# A helical minibinder against the transcriptional regulator MhqR

The binder covered two patches on MhqR, an HTH-type transcriptional regulator from Ferrimicrobium. One was a helical face bearing leucine, tryptophan and arginine side chains. The other was a loop and adjoining helix rich in serine and arginine. All structures were modelled, and every statement about binding rests on a prediction for the interface, not a measurement.

Target sequence: MQECASSKVKTATLGAFRSLLGAHARLLWQLDLELNASHGLSFADFEVLLHLYSAEGGELRLSELAELALVSRSALSRRIDSLVGQGWVSRRSCPTDRRGTFAVLTETGRMKVDESVVTHDAVLTRMLSKRLGDEDLGTLQKMLDEVVDRE

Starting binder: GIEAYLEKALKLLKQQENAKSADDALYIYYRMLLTRHEFNEAEEEQEEALEEKGHEPTEEEEEEIEITHAIEDLIEAILHAITKRLMEILDQ

In silico complex, binder last:
């Protein structure tokens, strides 16, 4: 008689969950630490700048950016104020739509992303690419996409 | 109210400082991520309620916004402390 299936499934399920949490925590901690040390950026700051960098025209509505960053609009607005103070982002209002405000990546902000991506990529290479190899990374991505993309 | 999320976060930090295993520490980290998520949803709800009024906030409403921002800052600081302790435990 096979060992209790619920016992085996429960152990493997808990193990995978804990490994995901641990990997998530380690990666974000190291990214935040090294981005701060090398560039004076939190990972949260870097993510906002990267969303703008990737967006067409280097700009996004504040509401869209808050949605992408998974924060309240007020929290995003406060972060944008800080990034404006650094000269990396500017605000642009639509004259015909008073509710439409855009965050716009400046030339200095674009340069900041260019510098910071080097650090970001180095952390990911060290912590993932050199440890797992391309085939295992592809397999990992496929397995995680099943969880993200399915009910 | 919104202060309940700060109380929950502080309880989690105390638990993390006393955590006995990596498994416990990872669970506490997960609960803290969930607490922050719930706080963010509550903050968004507060913002939506203010926008529905269509005018500038009253003095009382401005105080509530300031309290919410202070709690946000404390929640982020607590998450940082919980994560730092988790890193220490994982390195043992």
């Amino acid at each position: 008689m096979q060992e209790c299936a619920s016992s085996k499934v429960k152990t493997a399920t808990l193990g995978a969950f804990r490994s995901l949490l641990g990997a998530h925590a380690r990666l974000l901690w190291q990214l935040d630490l090294e981005l701060n040390a090398s560039h004076g950026l939190s990972f949260a700051d870097f993510e906002v700048l990267l969303h703008l960098y990737s967006a067409e025209g280097g700009e996004l509505r504040l509401s869209e950016l808050a949605e992408l960053a998974l924060v309240s609009r007020s929290a995003l607005s406060r972060r944008i104020d800080s990034l404006v103070g650094q000269g990396w982002v500017s605000r642009r209002s639509c004259p015909t739509d008073r509710r439409g405000t855009f965050a716009v990546l400046t030339e200095t902000g674009r340069m900041k992303v260019d510098e910071s991506v080097v650090t970001h990529d180095a952390v990911l290479t060290r912590m993932l690419s050199k440890r797992l190899g391309d085939e295992d990374l592809g397999t990992l991505q496929k397995m995680l996409d099943e969880v993200v993309d399915r009910e | 109210g919104i202060e309940a999320y700060l109380e929950k976060a502080l309880k989690l930090l105390k638990q993390q400082e006393n955590a006995k295993s990596a498994d416990d520490a990872l669970y506490i980290y997960y609960r803290m991520l969930l607490t922050r998520h719930e706080f963010n949803e509550a903050e968004e709800e507060q913002e939506e309620a203010l926008e529905e009024k269509g005018h500038e906030p009253t003095e009382e409403e401005e105080e509530e916004i300031e309290i919410t921002h202070a709690i946000e800052d404390l929640i982020e600081a607590i998450l940082h402390a919980i994560t730092k302790r988790l890193m220490e435990i994982l390195d043992q």

The starting design, which met the target through its second and third helices, served as the first lead. Below, three-letter names denote target residues unless assigned to the binder; binder residues are otherwise spelled out.

1. The first mutant changed tyrosine 27 to aspartate and glutamate 48 to aspartate. The tyrosine had no stable target contact, and the glutamate only grazed Arg73. Computed binding went up, and this became the current lead. Aspartate 27 formed a salt bridge with Arg18 and aspartate 48 another with Arg73, suggesting that short acidic side chains suited these positive sites.

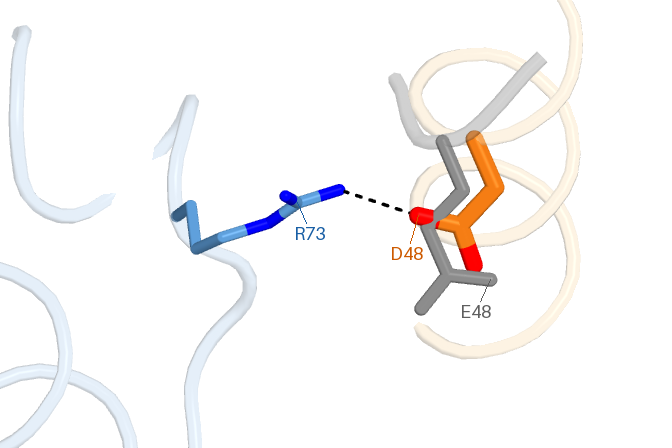
Glutamate 48 to aspartate beside Arg73, with the old side chain gray, the new one orange and target residues blue. Here and below, any dashes link polar atoms that lie close in one sampled model; the text counts only contacts that most of the models share.

2. Next came asparagine 40 to leucine and glutamate 44 to isoleucine. The asparagine had brushed Leu70 and Ser72, while the glutamate paired with Arg73. The combination was computed to be favorable and was carried forward. Leucine packed against Val71 and Ser72, and isoleucine against Ser72. Nonpolar cover for the loop apparently outweighed the lost salt bridge.

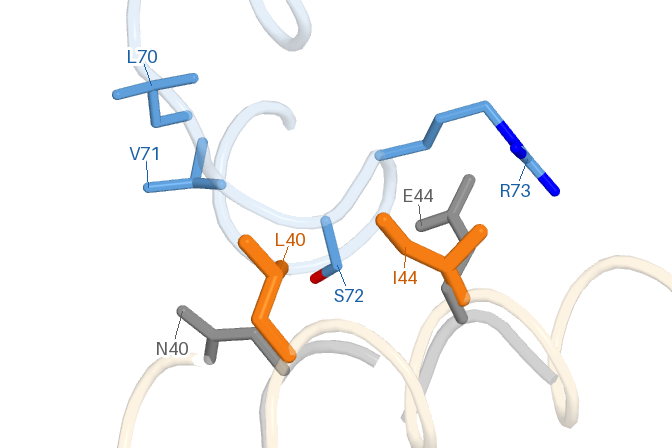
Glutamate 44 to isoleucine and asparagine 40 to leucine, with Leu70, Val71, Ser72 and Arg73.

3. This mutant combined leucine 26 to proline, aspartate 27 to glutamine and glutamate 47 to glutamine. The leucine had rested on Arg18 and Leu21, and the aspartate paired with Arg18. The glutamate had bridged to Arg73 and hydrogen-bonded to Ser72, Ser74 and the target backbone. Computed binding fell sharply. No reliable binding geometry emerged; helix disruption by proline and the loss of two charges were both plausible causes.

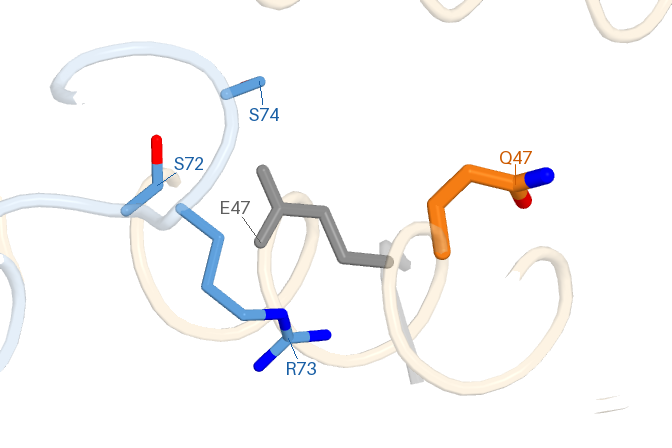
Glutamate 47 to glutamine, superimposed on the earlier design's pose, with Ser72, Arg73 and Ser74.

4. Aspartate 23 to asparagine accompanied histidine 80 to lysine. The aspartate had packed and paired with Arg18, and the histidine lay against Trp29. The changes were predicted to be neutral and were not kept. Asparagine retained the packing without the salt bridge, and lysine scarcely reached Trp29, so neither original interaction seemed essential.

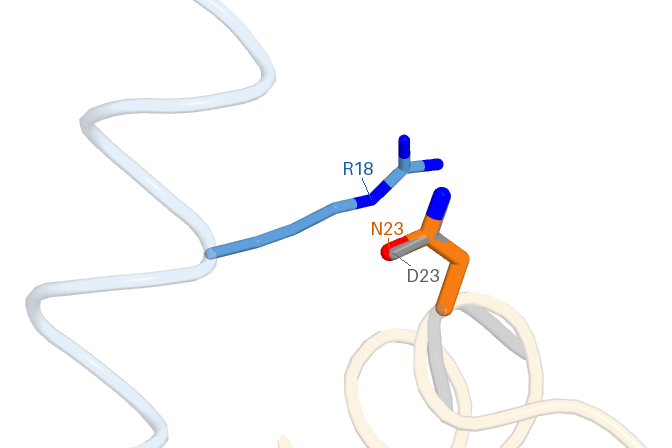
Aspartate 23 to asparagine beside Arg18.

5. Leucine 26 to asparagine and aspartate 27 to leucine altered the contacts with Leu21 and Arg18. The pair was predicted to be strongly deleterious. Asparagine hydrogen-bonded to the Arg18 backbone but left Leu21, while the new leucine packed on Arg18 without pairing with its charge. Polar bonding probably could not replace nonpolar packing at 26, although either change could have contributed.

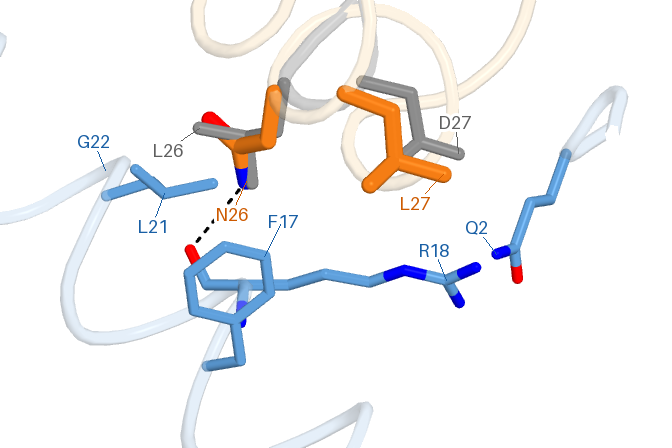
Leucine 26 to asparagine and aspartate 27 to leucine, near Phe17, Arg18, Leu21 and Gly22.

6. Glutamate 47 to phenylalanine and glutamate 51 to serine replaced two partners of Arg73, the first also bonded to the flanking serines. Computed binding went down. Phenylalanine merely packed on Ser74, serine made no lasting contact, and aspartate 48 lost its bridge too. Stripping Arg73 of its acidic partners likely accounted for the decline.

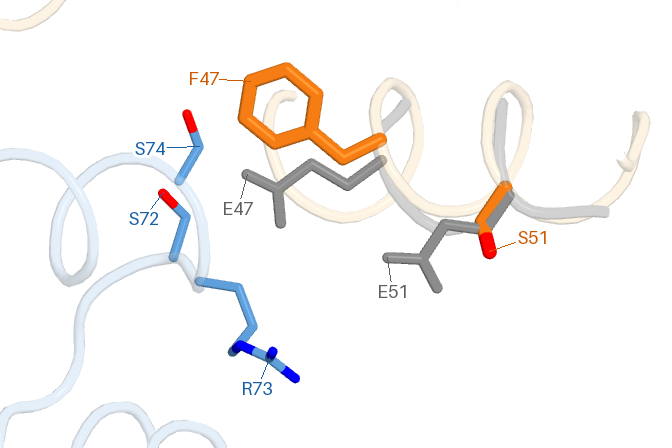
Glutamate 47 to phenylalanine and glutamate 51 to serine, with Ser72, Arg73 and Ser74.

7. Glutamate 47 to leucine, within the same polar network, was joined by lysine 84 to methionine, against Trp29. This was computed to be unfavorable. Methionine preserved the tryptophan contact, whereas leucine only packed on Ser72. The missing hydrogen bonds and charge at 47 were the likelier cause.

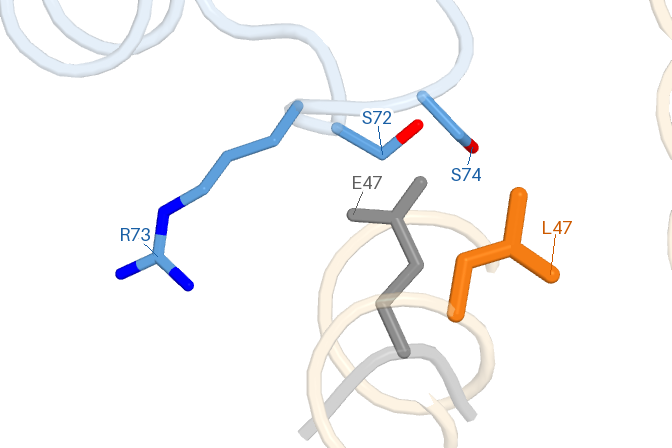
Glutamate 47 to leucine, with Ser72, Arg73 and Ser74.

8. Three changes came together: leucine 10 to glutamate, tyrosine 30 to glycine and histidine 69 to leucine. Position 10 lay outside the interface, the tyrosine packed on Phe17 and Leu21, and the histidine packed and hydrogen-bonded with Arg78. Computed binding rose, making this the current lead. Glutamate 10 made no steady contact and glycine hardly met Leu21, but leucine 69 spread across Ser74, Ala75 and Arg78. The binder's Tyr29 and Leu33 also gained contacts with His24. Removing the ring may have let the helices settle together, though no change was tested alone.

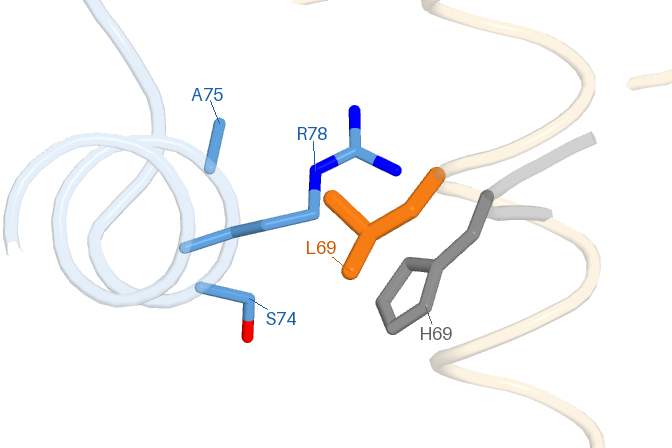
Histidine 69 to leucine, with Ser74, Ala75 and Arg78.

9. This mutant carried leucine 26 to isoleucine, glutamate 51 to aspartate and lysine 84 to glutamate. The old residues had touched Arg18 and Leu21, Arg73 and Arg99, and Trp29, respectively. Computed binding held steady, and the lead stayed. Isoleucine kept the packing and added Gly22, aspartate reached only Arg73, and glutamate still lay on Trp29. The Arg99 bridge appeared dispensable.

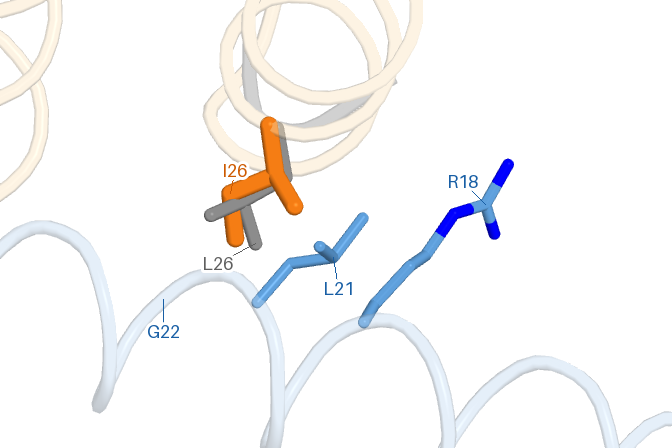
Leucine 26 to isoleucine, with Arg18, Leu21 and Gly22.

10. Glutamate 51 to tyrosine and lysine 84 to phenylalanine put rings in place of a partner of Arg73 and Arg99 and a neighbor of Trp29. The predicted effect was neutral. Tyrosine packed on Arg73 and phenylalanine on Trp29, while isoleucine 44 took over part of the loop contact from leucine 40. Other acids remained near Arg73, perhaps making the charge at 51 redundant.

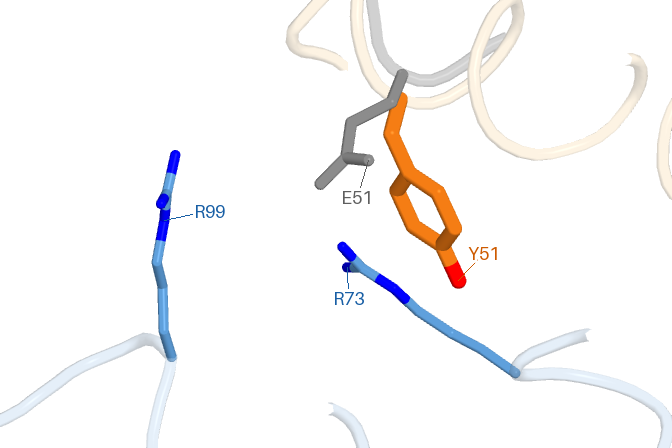
Glutamate 51 to tyrosine, with Arg73 and Arg99.

11. Aspartate 27 to glutamate lengthened a partner of Arg18, and lysine 84 to arginine replaced a contact with Trp29. Computed binding was essentially unchanged. Arginine maintained the packing, but glutamate had no consistent contact. The salt bridge at 27 thus seemed unnecessary, at least while an acid remained there.

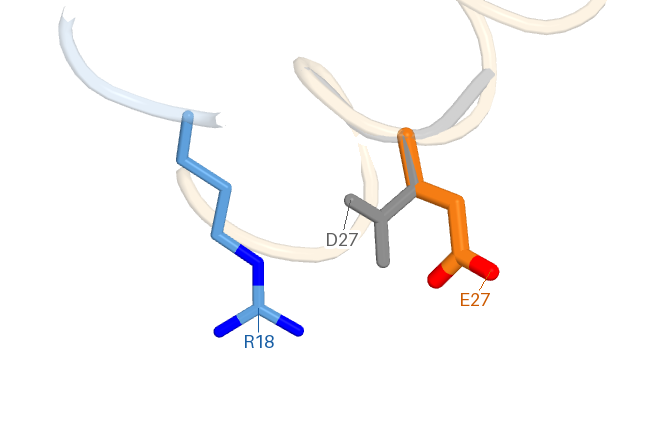
Aspartate 27 to glutamate beside Arg18.

12. Leucine 26 to isoleucine, facing Arg18 and Leu21, was paired with aspartate 48 to asparagine, at a salt bridge to Arg73. These changes were computed to be neutral. Isoleucine again added Gly22, and asparagine hydrogen-bonded to Arg73, which apparently substituted for the charge pair.

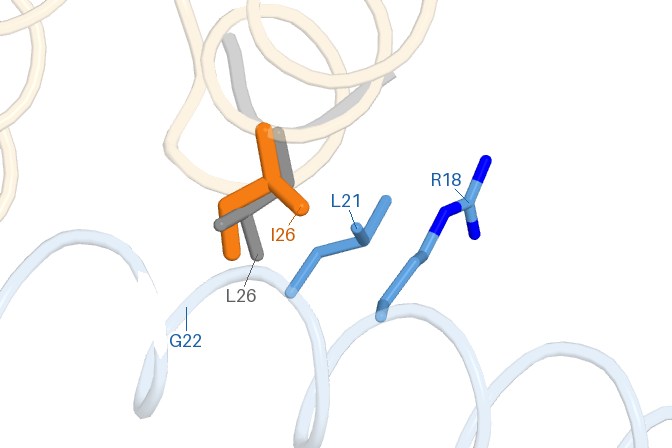
Leucine 26 to isoleucine among Arg18, Leu21 and Gly22.

13. The changes were glutamate 43 to lysine, leucine 90 to lysine and aspartate 91 to tyrosine. The glutamate had hydrogen-bonded to Ser72; the leucine packed on Arg26 and the aspartate paired with it. A large drop in computed binding followed. Lysine 43 bonded to Ser72 and Ser74, lysine 90 lost contact, and tyrosine packed on Arg26 without a salt bridge. Trading two acids for two bases probably clashed with this arginine-rich surface.

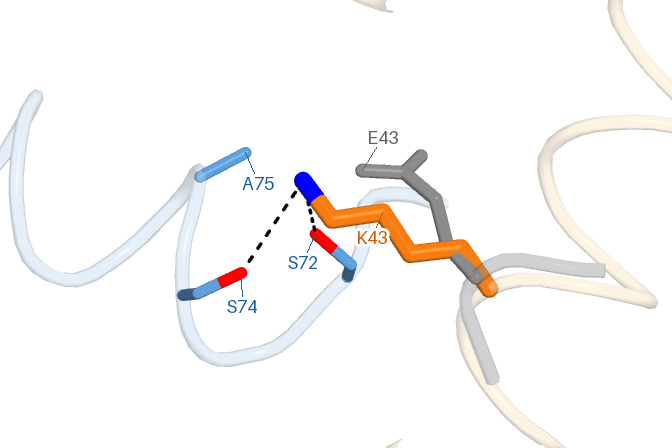
Glutamate 43 to lysine, with Ser72, Ser74 and Ala75.

14. Glycine 30 to isoleucine came with glutamate 51 to aspartate. The glycine had skimmed Leu21, and the glutamate bridged Arg73 and Arg99. The mutant was predicted to be deleterious. Aspartate held only Arg73; isoleucine packed on Phe17 and Leu21, but leucine 26 and tyrosine 29 lost Leu21. Since aspartate 51 had been tolerated in mutant 9, bulk at 30 was the likelier problem.

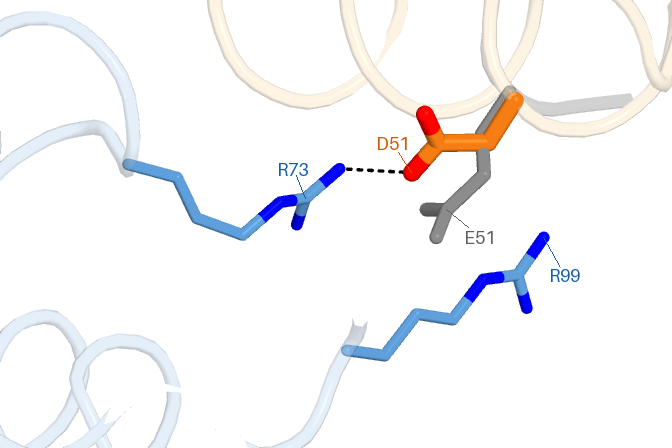
Glutamate 51 to aspartate, with Arg73 and Arg99.

15. Leucine 69 to asparagine and glutamate 72 to glutamine introduced two amides. The leucine had covered Ser74, Ala75 and Arg78, while the glutamate lightly touched Ser72 and Ala75. Computed binding stayed level. Asparagine hydrogen-bonded to Ser74, and glutamine to Ser72 and Arg78, as glutamate 47 lost bonds to both serines. The new polar contacts may simply have offset the losses.

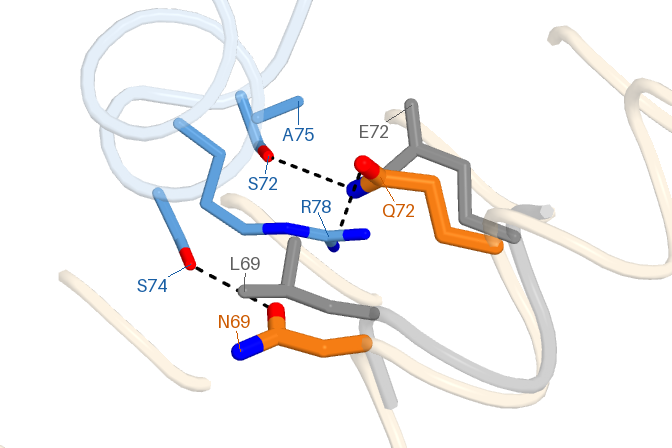
Leucine 69 to asparagine and glutamate 72 to glutamine, with Ser72, Ser74, Ala75 and Arg78.

16. Aspartate 27 to tyrosine, aspartate 48 to glutamate and leucine 69 to histidine restored three starting residues. The aspartates had paired with Arg18 and Arg73, and the leucine lay across Ser74, Ala75 and Arg78. Computed binding declined. Tyrosine and glutamate made no stable contacts, while histidine bonded to Ser74 and packed on Arg78. Losing both bridges together may have mattered, as may the reduced packing at 69.

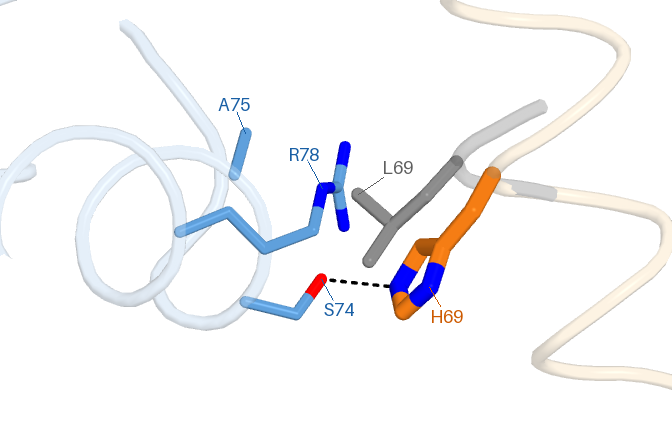
Leucine 69 to histidine, with Ser74, Ala75 and Arg78.

17. Aspartate 27 to tyrosine, opposite Arg18, was combined with glutamate 47 to alanine, in the network around Arg73. The result was computed to be unfavorable. Tyrosine found no steady partner and alanine only grazed Ser72. Like the other replacements at 47, alanine lacked the carboxylate, a probable cause, although position 27 may have shared the cost.

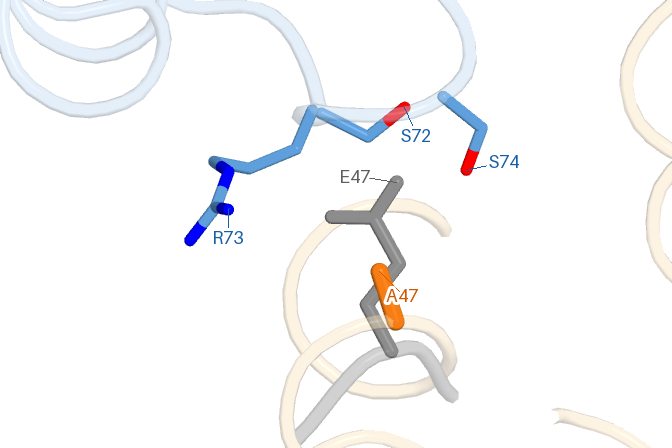
Glutamate 47 to alanine, with Ser72, Arg73 and Ser74.

Mutant 8 was the best design overall, with a confidently modelled interface and far better predicted binding than the start. It carried the binder's Glu10, Asp27, Gly30, Leu40, Ile44, Asp48 and Leu69.

Final binder: GIEAYLEKAEKLLKQQENAKSADDALDIYGRMLLTRHEFLEAEIEQEDALEEKGHEPTEEEEEEIEITLAIEDLIEAILHAITKRLMEILDQ

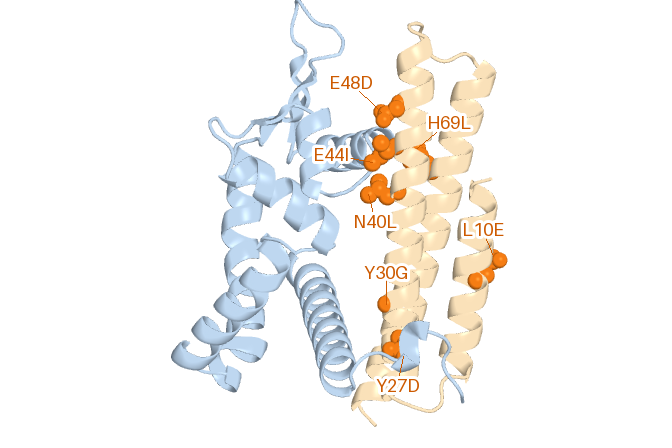
The final complex, with the target pale blue, the binder pale orange and side chains that differ from the start as orange spheres.

The predictions favored an acidic binder with well-placed nonpolar patches. At the loop, they favored glutamate 47 against Ser72, Arg73 and Ser74, supported by aspartate or asparagine at 48 and aliphatic residues at 40 and 44. Leucine 69 suited the site beside Arg78, as did asparagine when paired with glutamine 72. On the helical face, they favored leucine or isoleucine at 26 against Leu21, an acid at 27 near Arg18, and glycine at 30. Positions 51 and 84 tolerated varied side chains.

Because changes always came in groups, the cautions are inferences. The predictions argued against replacing glutamate 47, placing proline or asparagine at 26, adding bulk at 30, and introducing lysines at 43 and 90 while removing the acid at 91 that paired with Arg26.